# Reading mutations in a nanobody against ribonuclease VapC

The target is the bacterial ribonuclease VapC: MTRAFLDSNVVVYAFSDDPRNGVAEELLGRGCEISVQVLNEFAHVARRKLGLSWAEICDAVEAITTLSRTVHPLDLVTHQDAVRLAERHKFGFYDALIVASALRAGCTVLHSEDLQHGLVVEGQLRIENPFRAE

The starting nanobody, numbered sequentially along its chain, is: QVQLVESGGGSVQPGESLRLSCQASGRSFILPEMAWYRQAPGKQRELVARIDNAGDATYGDSAWGRFTISRDNTRNTVYLQMTSLNVEDTAVYYCNGTAIILSPGVSSEDYWGRGTQVTVSS

Here is the predicted structure of the unmutated complex.
């Protein structure tokens, strides 16, 4: 039973007019897990780049929540884990926060375009880029 | 706009098997749940089977133990494997799903296929 976690840009591509939207839609529809941080980043990008109104963002967040198996909250422990991961792996902090959330959720795969494909974090979480051509 | 298209219907003898398929097509949609319904002449439409995006299935009383629903999310296709068919299974079988439309605006809409006829006769 593979439990997979989604990075923010996967969710954004599902709502975008972008060639990667088909792969992103399939992943979003599979019942993957996300952090509230993914929703925060989605809302920011949807407003700034996709031009969605706040009402449209609310509808989209509701859809994302319905499609996700679990939406994990952020807490101090997850934040502290993210600081350690950012220092150890040189992740950007918000990426580290998503990785920390995925680890704490017990997921074994994180779908991310931006993080290093094939990296195994803490012997538990494998990073996979779902948009690789190979 | 999402379209649901059923296939695999036909005429068979009692005791035989059929496999129905329903393929969803369109742009910018996701189907969190898909279902098969059927309607026999003079009867009300009834649920046969339902399956969510995680693969969890629920069956109507008429399908118990004989039918299996499955889905291929990559192809947006749902299947109904029917075995041990009897004359009472004769009906039009309908594919159903509520789609979440992602673009140009987010909405949730219910879709039905046109149906595929299954006839079981000696």

All structures and outcomes here are computed predictions, not measurements.

## Step 1: I30V

How does I30V compare with the reference, here the starting design?

Result: It probably outperforms the reference.

The starting design has no reliable predicted placement. With valine, one carbon smaller, this CDR1 position settles against the target's helical E25, G29 and L67, suggesting a snug nonpolar site. I30V is kept, since only a predicted improvement replaces the reference.

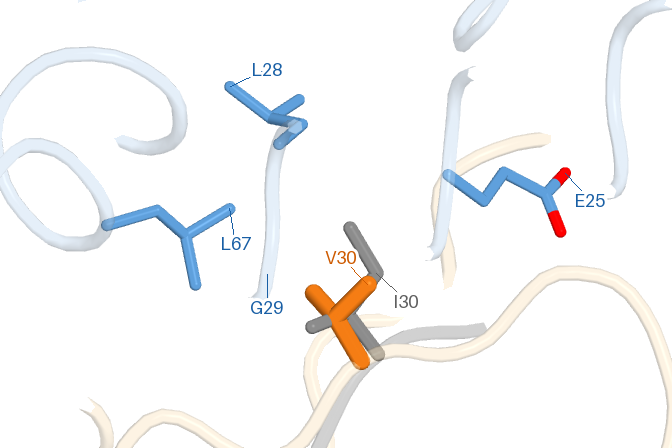
I30V is shown near target E25, G29 and L67, with the old side chain gray, the new one orange and target residues blue. Dashes in these pictures mark polar contacts in a single prediction; a bond that most other predictions lack is treated as absent in the text.

## Step 2: F29S and L102A

Which way do F29S and L102A shift affinity?

Result: Downward; affinity likely drops sharply.

In the reference, binder F29 in CDR1 only grazes target E25, while L102 in CDR3 rests against target A14, F15 and E25. The variant cannot be placed reliably. Lost hydrophobic bulk at 102 is a plausible cause, though neither mutation is isolated.

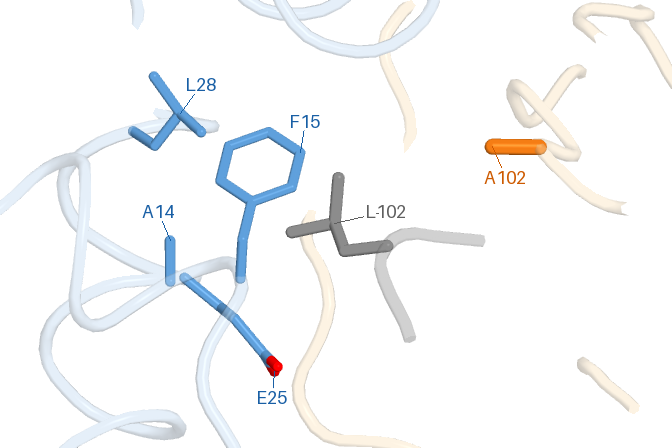
L102A is overlaid on the earlier pose near target A14, F15 and E25.

## Step 3: V30T and L102R

Are V30T and L102R an upgrade?

Result: No, a large predicted downgrade.

Threonine puts a hydroxyl where binder V30 meets target L67, and arginine puts a charge where L102 meets target F15. No dependable pose emerges. Either change could spoil a nonpolar contact.

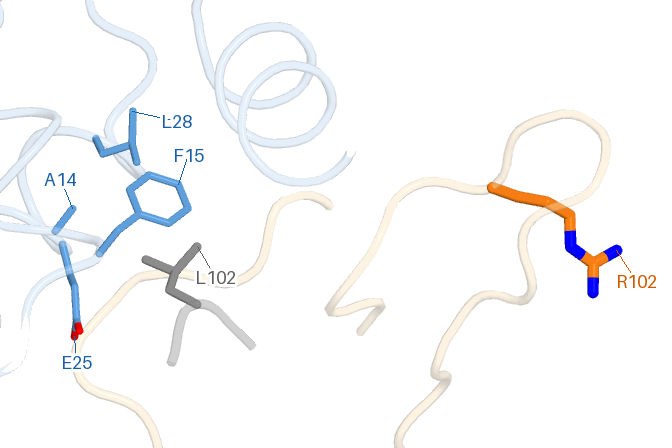
L102R is superimposed on the earlier pose beside target A14, F15 and E25.

## Step 4: V30G

How would you describe the impact of V30G on binding?

Result: Negative, most likely.

Glycine removes the side chain that meets target E25, G29 and L67, and the placement becomes uncertain. Together with step 1, this suggests that isoleucine is too large here and glycine too small or flexible.

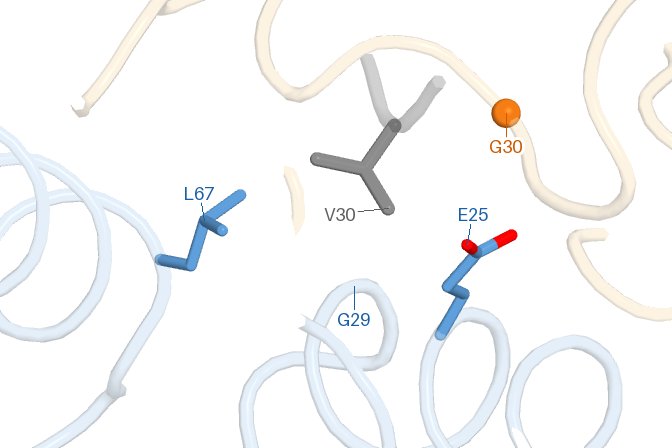
V30G is overlaid on the earlier pose near target E25, G29 and L67.

## Step 5: F29L, A54H and S103R

What would you expect from F29L, A54H and S103R together?

Result: Expect stronger binding, probably.

Binder A54 in CDR2 and S103 in CDR3 have no consistent partners, but their longer replacements do. H54 lies against target G31, S68 and R69 and hydrogen-bonds with the backbone from L67 to R69. R103 reaches target F15, S16 and N21, and its positive charge forms a salt bridge with E25.

Binder L29 makes no lasting contact, V30 leaves target E25, and L102 leaves target A14. The new polar links plausibly outweigh these losses, but the credit cannot be divided. All three mutations carry forward.

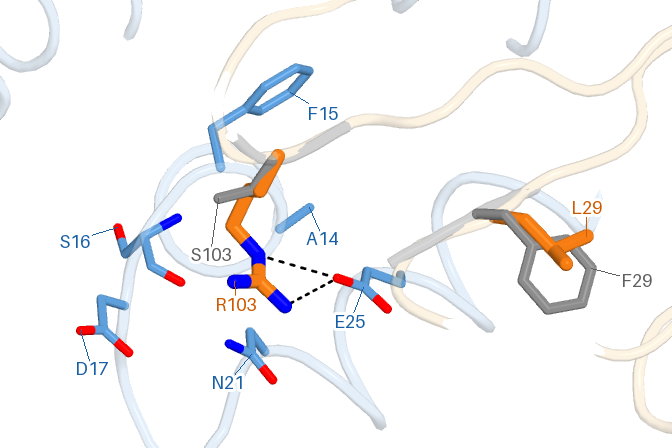
S103R and F29L are shown with target F15, S16, N21 and E25.

## Step 6: V106P

How does V106P fare against the reference?

Result: It probably underperforms the reference.

In CDR3, proline touches the same target residues as valine: F15, D59 and A60. Elsewhere, binder H54 loses its hydrogen bond to the target's L67 backbone. The local contacts do not explain the decline.

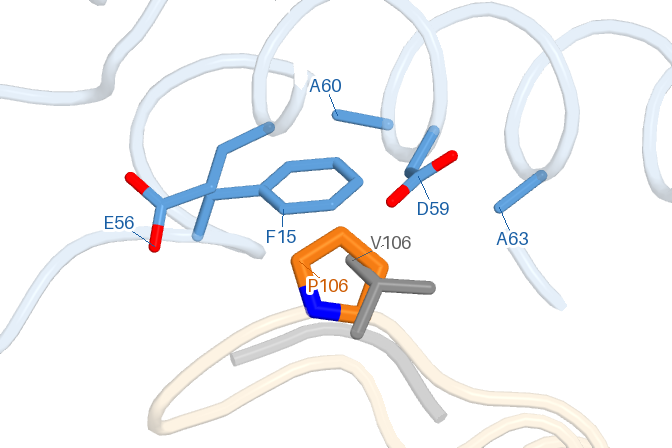
V106P is shown beside target F15, D59 and A60.

## Step 7: E33I and V106P

In which direction do E33I and V106P move affinity?

Result: Downward; affinity likely falls a long way.

The variant has no trustworthy pose. V106P alone is less damaging, so E33I appears to add to the cost. Binder E33 in CDR1 has no regular target partner, so its role may be indirect.

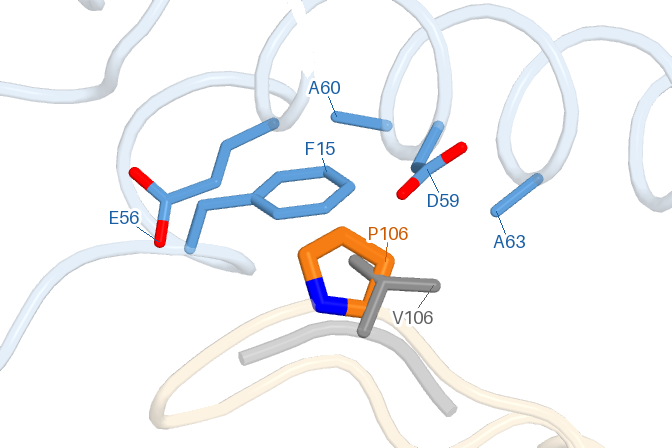
V106P is drawn with target F15, E56, D59 and A60.

## Step 8: V106Q

Is V106Q an upgrade?

Result: No, a predicted downgrade.

Glutamine retains valine's contacts with target F15 and A60 but loses D59. A long, polar side chain probably suits this partly hydrophobic patch less well than compact valine.

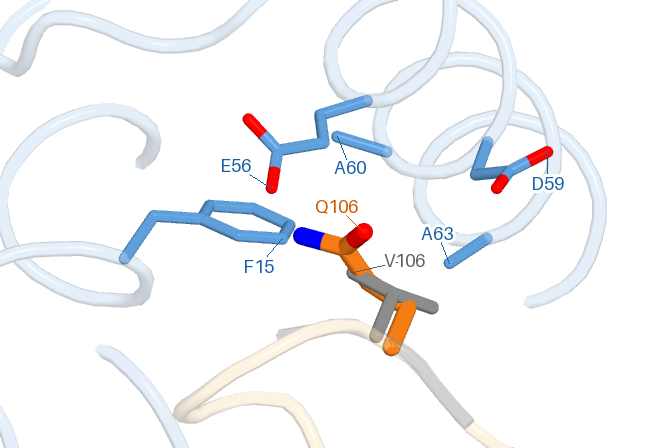
V106Q appears near target F15, D59 and A60.

## Step 9: N53V, I100M and L102T

What impact do N53V, I100M and L102T have on binding?

Result: Strongly negative, most likely.

In the reference, N53 in CDR2 hydrogen-bonds to the backbone of target G29 and L67, which valine's side chain cannot do. In CDR3, I100 meets target A63, and L102 meets target F15 and E25. With all three altered, the placement is unreliable and the cause cannot be singled out.

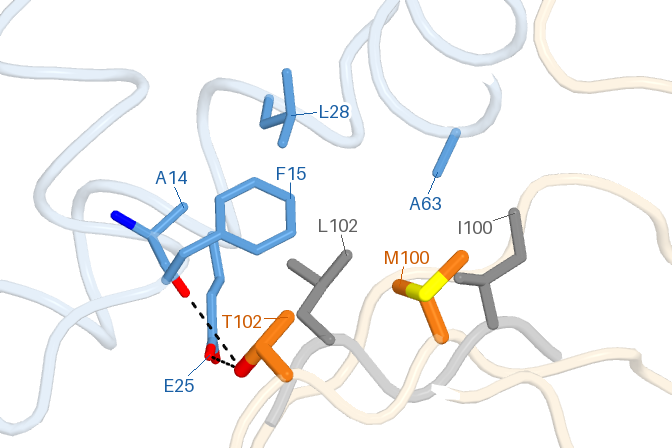
L102T and I100M are shown with target F15, E25 and A63.

## Step 10: V30P and V106I

What would you expect if V30P and V106I were applied?

Result: Expect weaker binding, likely.

Binder P30 keeps target L67 but trades G29 for E25, while I106 adds target A63 to valine's contacts. Binder N53 gains contact with target G31, and H54 and I100 with T66. However, hydrogen bonds from binder S28 to target E25 and from H54 to target L67 disappear. Added packing may not repay those losses.

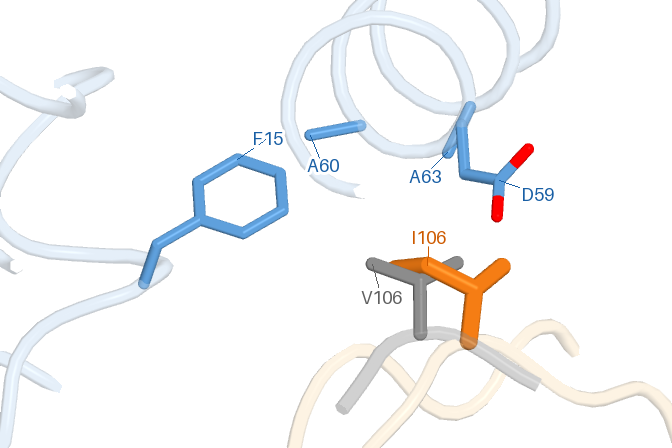
V106I is drawn beside target F15, D59, A60 and A63.

## Step 11: S28D, H54Q and I100L

How do S28D, H54Q and I100L compare with the reference?

Result: They probably match the reference.

In CDR1, D28 replaces a hydrogen bond to target E25 with a nearby like charge. Binder Q54 preserves the bonds to the target's L67 and S68 backbone, and L100 moves from target A63 to L67. Binder R103 loses its E25 salt bridge but hydrogen-bonds to target N21. Gains and losses may cancel, and the reference stays.

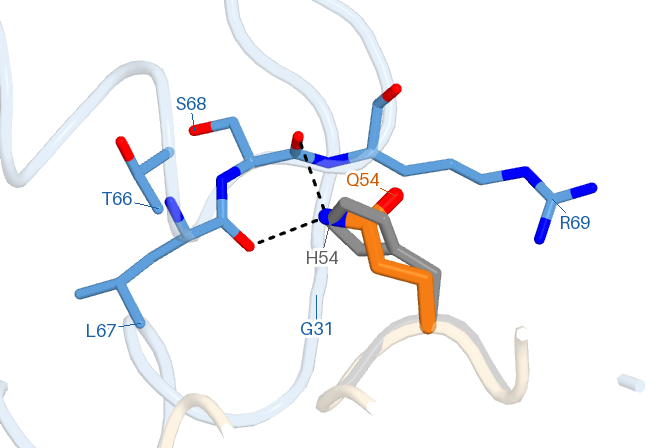
H54Q is shown near target L67, S68 and R69.

## Step 12: P32L, N53V and V106F

Which way do P32L, N53V and V106F push affinity?

Result: Downward; affinity likely drops steeply.

In the reference, P32 in CDR1 rests on target T66 and L67. The variant removes that rigid ring, gives up N53's side-chain hydrogen bonding and enlarges position 106 beside target F15. Any of these could explain why no convincing pose remains.

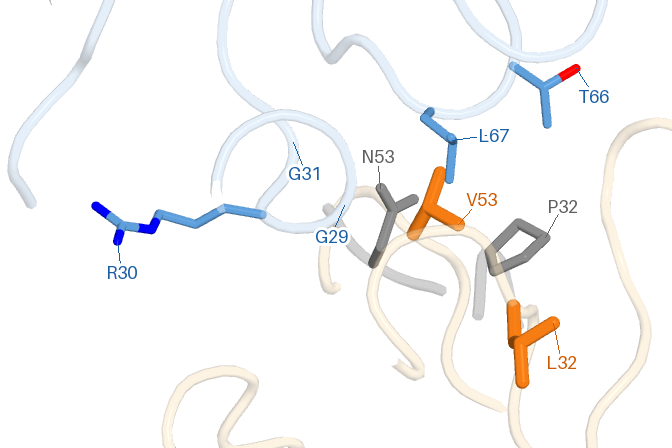
N53V and P32L are overlaid on the earlier pose near target G29, T66 and L67.

## Step 13: S28H, P32S and H54T

Are S28H, P32S and H54T an upgrade?

Result: No, probably a downgrade.

Binder H28 still hydrogen-bonds to target E25. However, S32 loses target T66 and only brushes L67, while T54 retains only R69 of histidine's partners. Binder I100 and R103 also lose some packing. New contacts elsewhere, including binder P104 with target L52, apparently do not compensate.

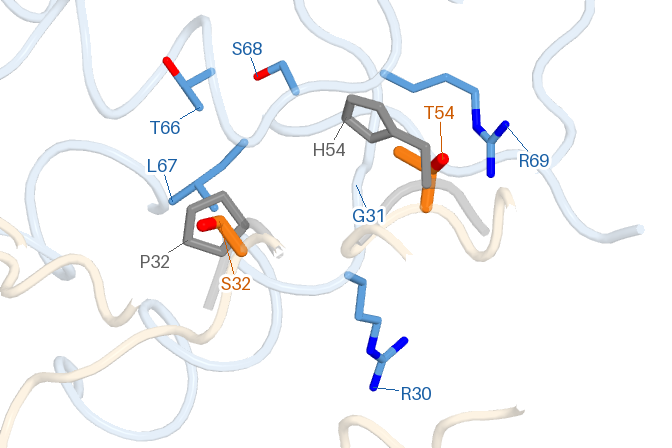
H54T and P32S are shown with target T66, L67, S68 and R69.

## Step 14: N53Y and T98K

How would you describe the effect of N53Y and T98K?

Result: Strongly positive, most likely.

Binder Y53 exchanges asparagine's backbone hydrogen bonds for packing against target T66 and L67, a fitting use of an aromatic ring. In CDR3, where T98 has no stable partner, K98 forms a salt bridge with the target's helical E62.

The pose shifts. Binder V30 leaves target G29 for A63 and T66, P32 trades target L67 for E62, and H54 loses its bond to target L67. The pair may seat the nanobody better along this helix, though neither mutation is tested alone. Both carry forward.

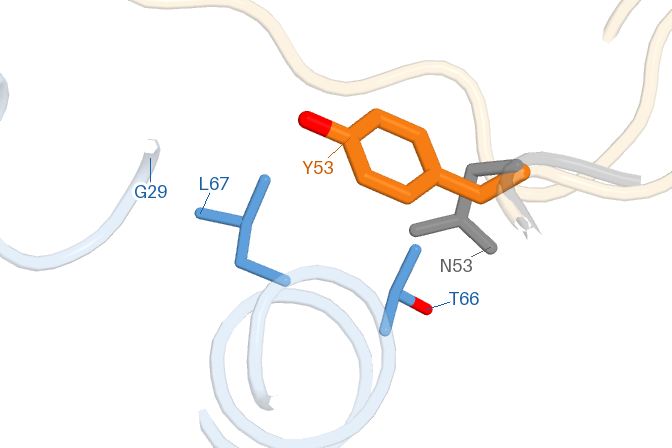
N53Y is shown near target G29, T66 and L67, with the old binder overlaid on the new pose.

## Step 15: S108I

What would you expect from S108I?

Result: Expect much weaker binding, likely.

In CDR3, serine hydrogen-bonds to target D59. Isoleucine lacks the hydroxyl and instead leans on target E62 and A63. The pose moves, taking binder V30 off target A63 and T66, and P32 off E62. The lost bond, the added bulk or both could be responsible.

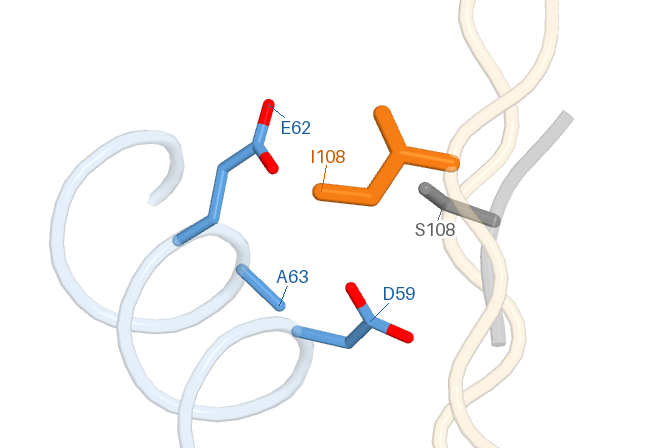
S108I is shown near target D59, E62 and A63, with the old binder overlaid on the new pose.

## Step 16: L29F, E33I and V106P

How do L29F, E33I and V106P fare against the reference?

Result: They probably match the reference.

Binder F29 skims target E25, and position 33 remains without a consistent partner. P106 keeps target F15, L52, E56 and A60 but loses D59, which binder S108 now bonds through its backbone instead of its side chain. Unlike in step 7, E33I with V106P is tolerated, perhaps because the surrounding sequence and pose differ. The reference stays.

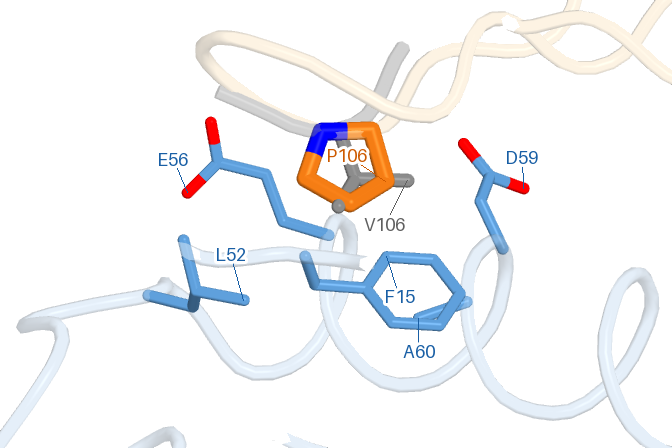
V106P is drawn with target F15, L52, E56, D59 and A60.

## Step 17: V30I, I100Y and R103G

In which direction do V30I, I100Y and R103G shift affinity?

Result: Downward; affinity likely drops heavily.

The variant enlarges binder V30, which meets target A63, T66 and L67, and I100, which meets target D59, E62 and A63. It also removes R103's salt bridge to target E25 and hydrogen bond to the A14 backbone. Crowding, lost anchoring or both may explain why it cannot be placed reliably.

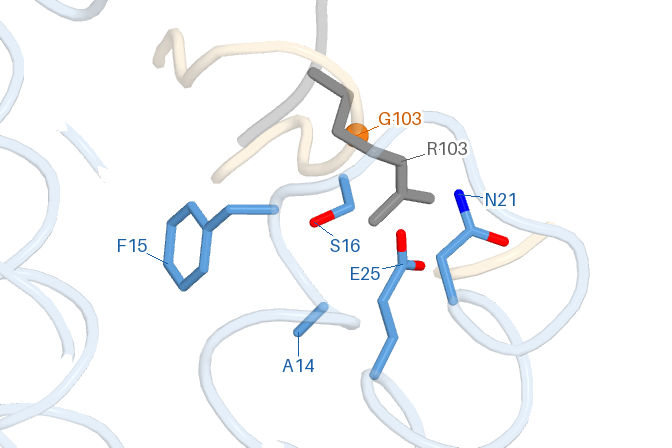
R103G is shown near target A14, F15, N21 and E25.

## Step 18: L29F and E33I

Are L29F and E33I an upgrade?

Result: No, a large predicted downgrade.

Neither binder position consistently touches the target in the reference, yet the pose becomes unreliable. The contacts offer no explanation. Step 16 differs only by V106P, so proline appears to offset this pair, despite its cost in step 6.

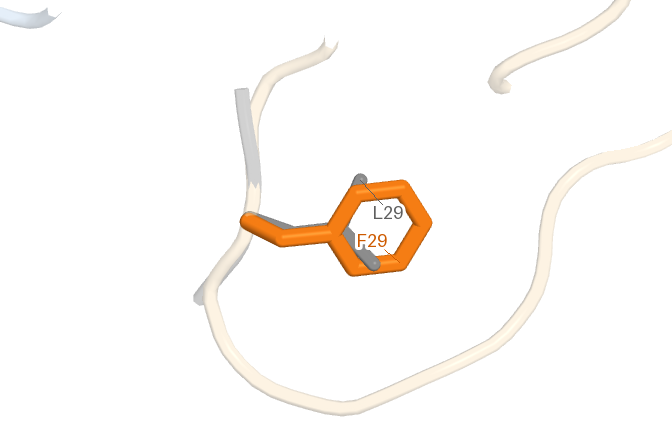
L29F is overlaid on the earlier pose, with no target residue close enough to draw.

## What this target wants

The best design comes from step 14 and carries F29L, I30V, N53Y, A54H, T98K and S103R. It is predicted to bind far better than the start, with a confidently modelled interface.

Its sequence is: QVQLVESGGGSVQPGESLRLSCQASGRSLVLPEMAWYRQAPGKQRELVARIDYHGDATYGDSAWGRFTISRDNTRNTVYLQMTSLNVEDTAVYYCNGKAIILRPGVSSEDYWGRGTQVTVSS

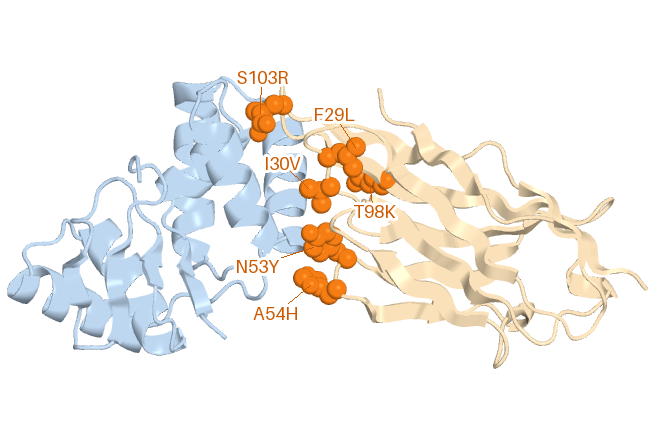
The final complex shows the target in pale blue, the binder in pale orange and the side chains that differ from the start as orange spheres.

The predictions favor nonpolar packing along the target helix from D59 to L67, supplied by compact V30 and P32, aromatic Y53 and aliphatic I100. Around target F15, they favor binder L102 and V106. Every replacement of L102 fares badly, though always alongside other mutations.

They also favor partners for the target's acidic residues: positively charged K98 for E62 and R103 for E25, and small hydrogen-bonding serines at 108 for D59 and at 28 for E25. Binder H54 adds a hydrogen bond to the target's T66 backbone. Support for K98, R103, Y53 and H54 comes from combined mutations.

The predictions argue against glycine or isoleucine at binder position 30, glutamine at 106 and isoleucine at 108. They also favor leaving L29 and E33 in place despite their lack of steady contacts, and judging proline at 106 afresh in each sequence.